Biochemist: The target is an anti-sigma factor antagonist from Cyanophyceae: MSINVKLLELSGILDGVRGNELRREVSDILANGADILLLDMKEVKFIDSSGLGALVSAMQMARNANTKLFVCSISDQVRMLFELTKMDRIFQTFADQDEFNRQVLATQ

The starting nanobody, numbered sequentially along its chain, is: QVQLQESGGGLVQAGGSLRLSCTTSGFTSGIRSVSWFRQAPGEEREFVGAIHRIGGTTNYADSVKGRFTISRDNAKNTFYLQMNSLKTEDTAVYYCAALAEIGEVPGSPLYYYYWGQGTQVTVSS

Here is the predicted structure of the unmutated complex.
């Protein structure tokens, strides 16, 4: 049995410019089909309000495409931002790829 | 053409050992990680363990820790799952899955999980 799982590594500062790139990247991934899209944020150092908006857009696009979108490896700073802005209610996050594999990939 | 093929499954008595192989072919980029999963009839698929390219680190599910070992042979493009001290509850179809890069977008490497077809392991009492 196989499921279509894609992992996109993000890096740097997630701002308006990078956010627009992310929207395009996610749109292309979803157009080619995916059951699951995992955003790995291990190398993301900072997110501003425009970057956060891009993440919300990605979730909306994934929902419209019947794709489950997950996030892993967020820093303590990004986690605090997610909690403050209630993004933890929108995004399911995992500590790292191994936790994602254990909890999500094993269940499909 | 990218392919994963598991082999080495079979019937073994409880307490015995078995080594599964996951042979990879057609990967033009390096494999970032290989994970093993298993699924018994009527059960959800279970994560068994993984080996990562960076550092060669391994991680195992609590249910198999200390009994199972994942290794690789780069010369043969093969990953192994060594299963020792087998128990009847280890009976399942075992799958390998490889995470490998499929393309690059500006600043955002994209990876895909490739799956094998599975190999049956049956542990008798």
């Amino acid at each position: 049995m196989s499921i279509n799982v894609k992992l996109l590594e993000l890096s740097g500062i997630l701002d308006g410019v990078r956010g627009n790139e992310l929207r395009r990247e996610v749109s292309d991934i979803l157009a080619n089909g995916a059951d699951i899209l995992l955003l790995d944020m291990k190398e993301v150092k900072f997110i501003d309000s425009s970057g956060l908006g891009a993440l919300v857009s990605a979730m909306q696009m994934a929902r419209n495409a019947n794709t489950k979108l997950f996030v892993c490896s967020i820093s303590d700073q990004v986690r605090m931002l997610f909690e403050l802005t209630k993004m933890d209610r929108i995004f399911q996050t995992f500590a790292d790829q191994d936790e994602f594999n254990r909890q999500v990939l094993a269940t499909q | 053409q990218v392919q994963l093929q598991e082999s080495g499954g079979g019937l073994v008595q409880a307490g015995g050992s078995l080594r599964l192989s996951c042979t990879t072919s057609g990967f033009t980029s390096g494999i970032r990680s290989v994970s093993w999963f298993r699924q018994a009839p009527g059960e959800e698929r279970e994560f068994v363990g993984a080996i990562h390219r960076i550092g060669g680190t391994t991680n195992y599910a609590d249910s198999v820790k200390g009994r199972f070992t994942i290794s690789r042979d780069n010369a043969k493009n093969t990953f192994y799952l060594q299963m020792n001290s087998l128990k009847t509850e280890d009976t399942a179809v075992y799958y390998c899955a490889a995470l490998a890069e499929i393309g690059e977008v500006p600043g955002s490497p994209l990876y895909y999980y490739y799956w094998g077809q599975g190999t049956q392991v049956t542990v008798s009492s």

Structural biologist: Every structure and effect here is a computed prediction, and nothing is measured in a lab.

Biochemist: What does the first step, I102Y in the binder's CDR3, do?

Structural biologist: It is predicted to diminish binding greatly. Ile102 only grazes the target's Lys6, and the tyrosine variant cannot be placed reliably. The ring may be too bulky, but so light a contact doesn't explain the loss.

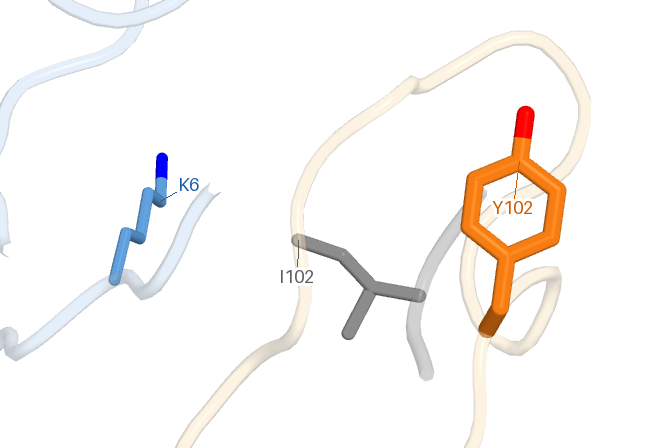
I102Y overlaid on the starting pose near target Lys6, with the old side chain gray, the new one orange and target residues blue. The close-ups each come from a single predicted structure, whose polar contacts are dashed; the text counts only contacts that most of the models share.

Biochemist: And L99Q with Y111K, both in CDR3?

Structural biologist: Predicted binding is much weaker. Leu99 and Tyr111 both rest against the target's Leu7, and Tyr111 also meets target Glu9. Polar replacements probably cover that leucine poorly, though neither mutation can be blamed alone.

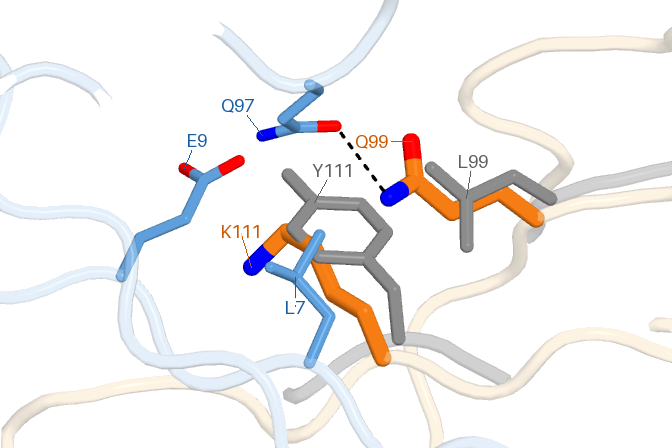
L99Q and Y111K with target Leu7, Glu9 and Gln97.

Biochemist: What about H52V in CDR2?

Structural biologist: That is a far poorer predicted binder. His52 lies against the target's Asp98, on a helix, and hydrogen-bonds to it. Valine's side chain cannot make that bond, which may be why no convincing complex emerges.

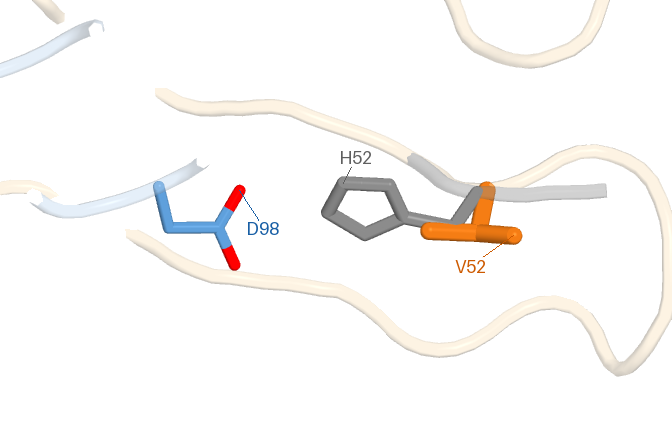
H52V overlaid on the starting pose beside target Asp98.

Biochemist: How does V105Y in CDR3 fare?

Structural biologist: It is predicted to boost binding greatly, and becomes the current lead. Valine touches the target's Glu25. Tyrosine keeps that contact, reaches target Leu8, Asp28 and Ile29, and hydrogen-bonds to Asp28. Its ring seems to span the nonpolar surface between strand and helix, while its hydroxyl suits the acidic rim. Elsewhere, binder Phe37 and Tyr113 gain packing against target Asn101, as does binder Phe47 against target Asp98, while binder Trp115 loses its contact with target Ser2.

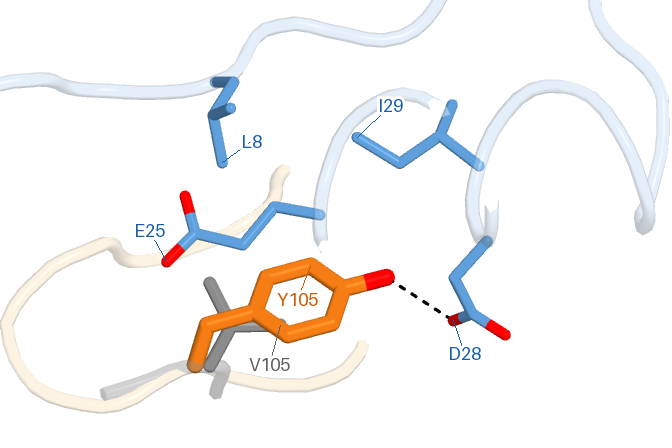
V105Y with target Leu8, Glu25, Asp28 and Ile29.

Biochemist: What happens with Y111E on that lead?

Structural biologist: The mutation is predicted to be strongly deleterious. Tyr111 pairs its backbone with the target's Leu7, covers that residue and hydrogen-bonds to target Glu9. Glutamate would remove the ring and probably set one negative charge beside another.

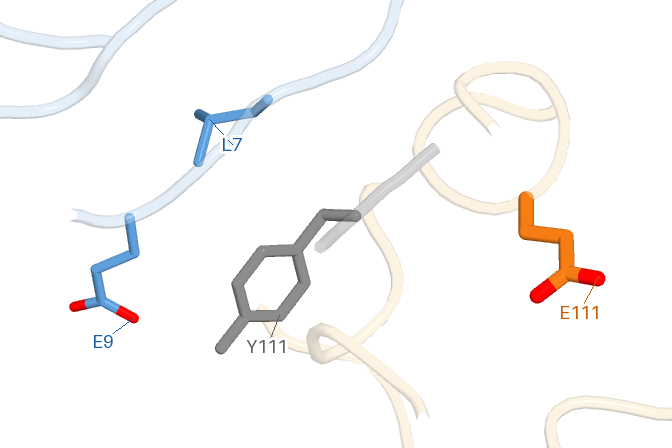
Y111E overlaid on the lead's pose with target Leu7 and Glu9.

Biochemist: And its neighbor, L110G?

Structural biologist: It is predicted to destabilize the complex severely. Leu110 nestles against the target's Leu8 and Ile29. Glycine offers that hydrophobic patch no side chain and may also loosen the loop.

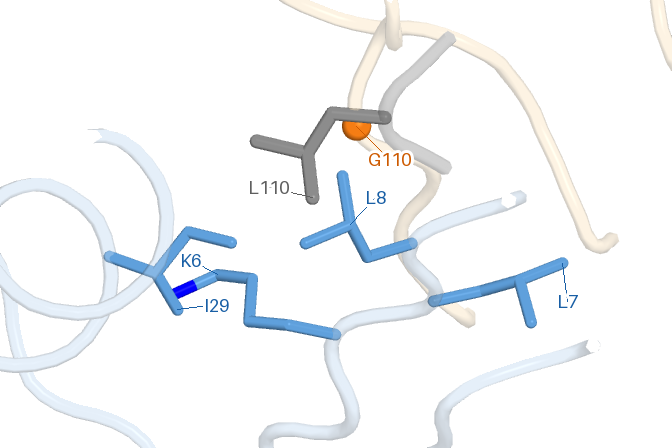
L110G with target Lys6, Leu7, Leu8 and Ile29.

Biochemist: What does S35D in CDR1 do?

Structural biologist: Predicted binding becomes far weaker. In the current lead, Ser35 hydrogen-bonds to the target's Asn101. The variant's placement is uncertain, but aspartate may bury a charge where a small neutral hydroxyl fits.

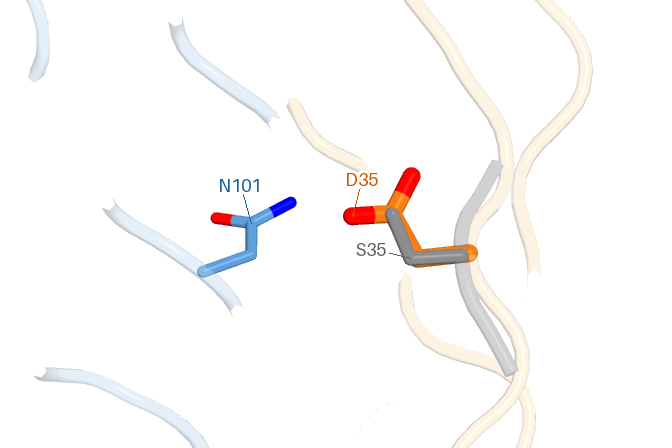
S35D overlaid on the lead's pose beside target Asn101.

Biochemist: Suppose H52R and Y111L come together?

Structural biologist: The pair is predicted to diminish binding sharply. It replaces the side chains that hydrogen-bond to the target's Asp98 and Glu9, respectively. Arginine could complement aspartate but may be too long, and leucine has no hydroxyl. This step cannot separate their effects.

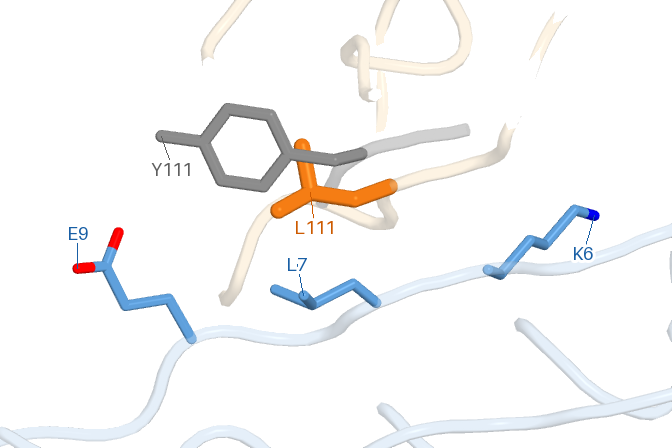
Y111L overlaid on the lead's pose with target Lys6, Leu7 and Glu9.

Biochemist: How about L99M with L110I?

Structural biologist: The result is a much poorer predicted binder. Leu99 sits against the target's Leu7, and Leu110 against target Leu8 and Ile29. Both replacements remain hydrophobic, so shape probably matters at one or both positions.

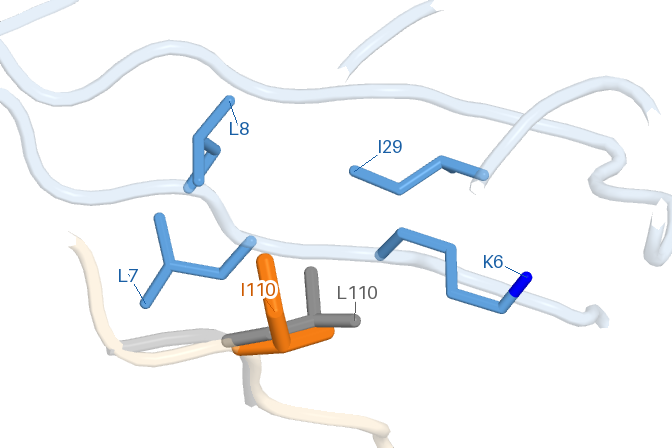
L110I with target Lys6, Leu7, Leu8 and Ile29.

Biochemist: And R32N in CDR1 with E101R in CDR3?

Structural biologist: Together they are predicted to be beneficial, and both join V105Y in the current lead. Arg32 forms salt bridges with the target's Glu9 and Asp40, whereas Asn32 only brushes target Gln97. Binder position 101 has no consistent target contact before or after. Binder Pro109 gains packing against target Glu9, and binder Ser33 loses its hydrogen bond to target Gln97. These contacts don't readily explain the gain, and neither mutation can take sole credit.

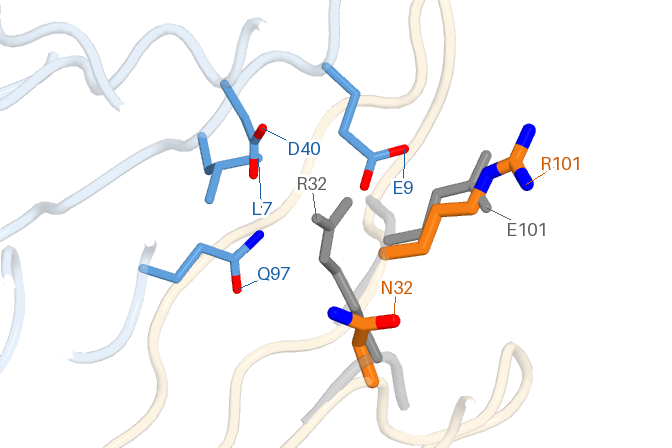
R32N and E101R with target Leu7, Glu9, Asp40 and Gln97.

Biochemist: What is the effect of Y113E in CDR3?

Structural biologist: It is predicted to destabilize the complex greatly. Tyr113 pairs its backbone with the target's Val5, packs among target Val5, Asn101 and Leu105, and hydrogen-bonds to that asparagine. A charged, smaller glutamate probably fills this partly hydrophobic space badly.

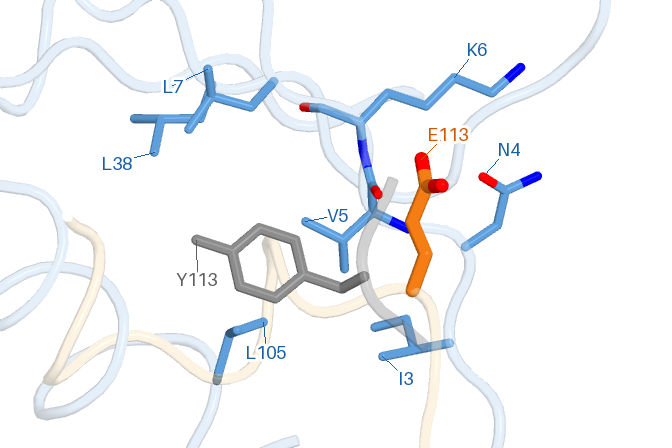
Y113E overlaid on the lead's pose, with target residues including Val5, Leu7 and Leu105.

Biochemist: What does Y111V give?

Structural biologist: Much weaker predicted binding. Valine generally suits strands and could keep the backbone pairing with the target's Leu7. However, it probably cannot reach across target Leu7 and Glu9 as tyrosine does, and its side chain cannot hydrogen-bond to Glu9.

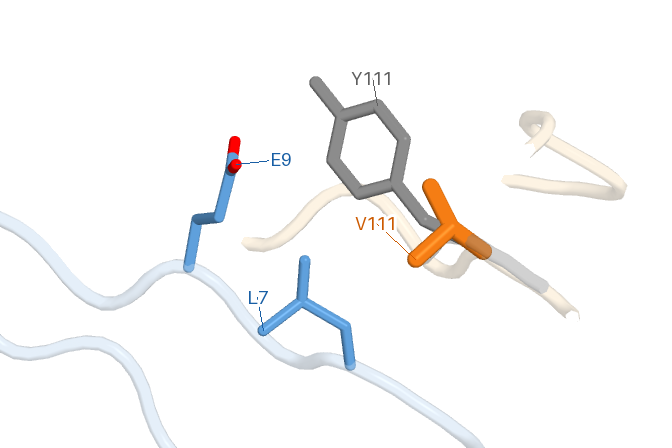
Y111V with target Leu7 and Glu9.

Biochemist: And S108P in CDR3?

Structural biologist: This step is predicted to be highly deleterious. Ser108 touches the target's Leu8 and hydrogen-bonds to target Arg18 and Glu25. Proline lacks the hydroxyl and restricts the backbone, and either change could explain why the variant finds no dependable fit.

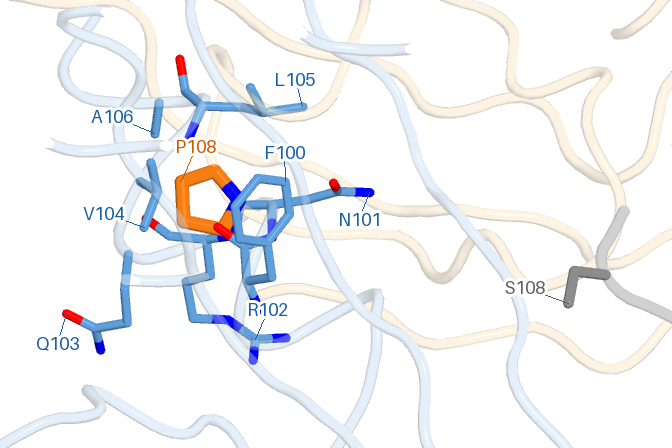
S108P overlaid on the lead's pose, with target residues Phe100 through Ala106.

Biochemist: What about Y111L by itself?

Structural biologist: It too is a far poorer predicted binder, so on this lead the loss needs no change at binder His52. Tyr111 lies across the target's Leu7 and Glu9 and hydrogen-bonds to the latter. With leucine, valine and glutamate each falling short, I infer that the ring, the hydroxyl or both matter.

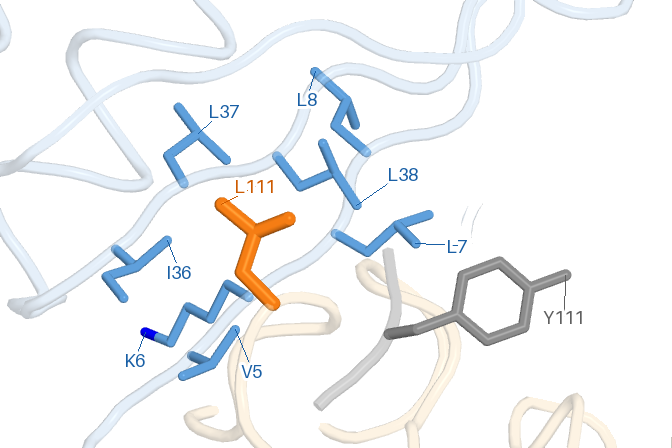
Y111L overlaid on the lead's pose, with target Val5 through Leu8 and Ile36 through Leu38.

Biochemist: How do L110W and Y113S fare together?

Structural biologist: They are predicted to diminish binding steeply. Tryptophan may crowd the target's Leu8 and Ile29, where leucine fits, while serine may leave a gap beside target Val5, Asn101 and Leu105. Either or both could be responsible.

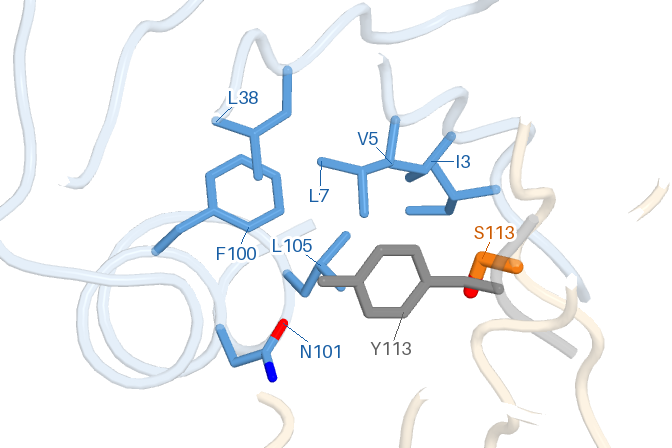
Y113S with target residues including Val5, Phe100, Asn101 and Leu105.

Biochemist: And P109K in CDR3?

Structural biologist: Predicted binding is stronger, and the mutation is carried forward. Lys109 loses proline's packing against the target's Glu9 but keeps the backbone hydrogen bond, and binder Gly107 gains a backbone bond with target Ser11. No salt bridge from the lysine appears, so the benefit may come from a freer backbone that extends the strand pairing.

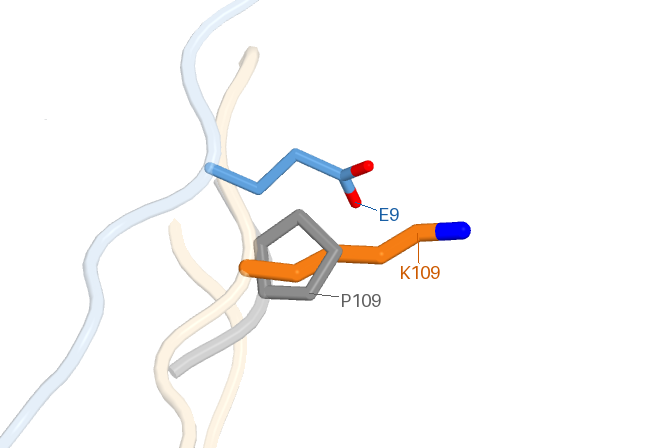
P109K beside target Glu9.

Biochemist: Which design ranks best overall?

Structural biologist: The one carrying R32N, E101R, V105Y and P109K, a far better predicted binder than the start, with a confidently modelled interface: QVQLQESGGGLVQAGGSLRLSCTTSGFTSGINSVSWFRQAPGEEREFVGAIHRIGGTTNYADSVKGRFTISRDNAKNTFYLQMNSLKTEDTAVYYCAALARIGEYPGSKLYYYYWGQGTQVTVSS

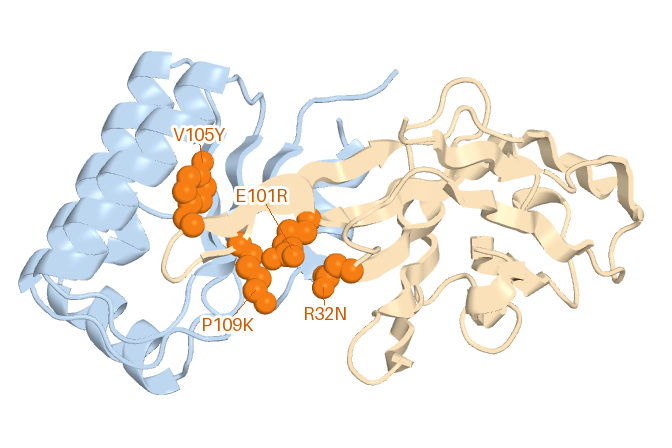
The whole final complex, with the target pale blue, the binder pale orange and side chains that differ from the start as orange spheres.

Biochemist: So what does this target want from a binder?

Structural biologist: The predictions favor a CDR3 that runs along the target's strand, with the backbones of binder residues 107, 109, 111 and 113 bonded to target Ser11, Glu9, Leu7 and Val5, respectively. They favor tyrosines at binder positions 105, 111 and 113, each combining broad packing with a hydrogen bond. Leucines at binder positions 99 and 110 cover hydrophobic spots, and a small hydroxyl at 108 meets target Arg18 and Glu25.

Against the target's C-terminal helix, the modelled binder uses His52 and Asn59 to hydrogen-bond to target Asp98, and Ser35 to bond to target Asn101. Its framework Phe37 and Phe47 add aromatic packing, though no step tests them or Asn59.

The predictions argue against acidic side chains at binder positions 35, 111 and 113, aliphatic substitutes for Tyr111, valine at 52, tyrosine at 102 and glycine at 110. They also prefer serine at 108 and lysine at 109 to proline, which may hinder the loop from following the target's strand.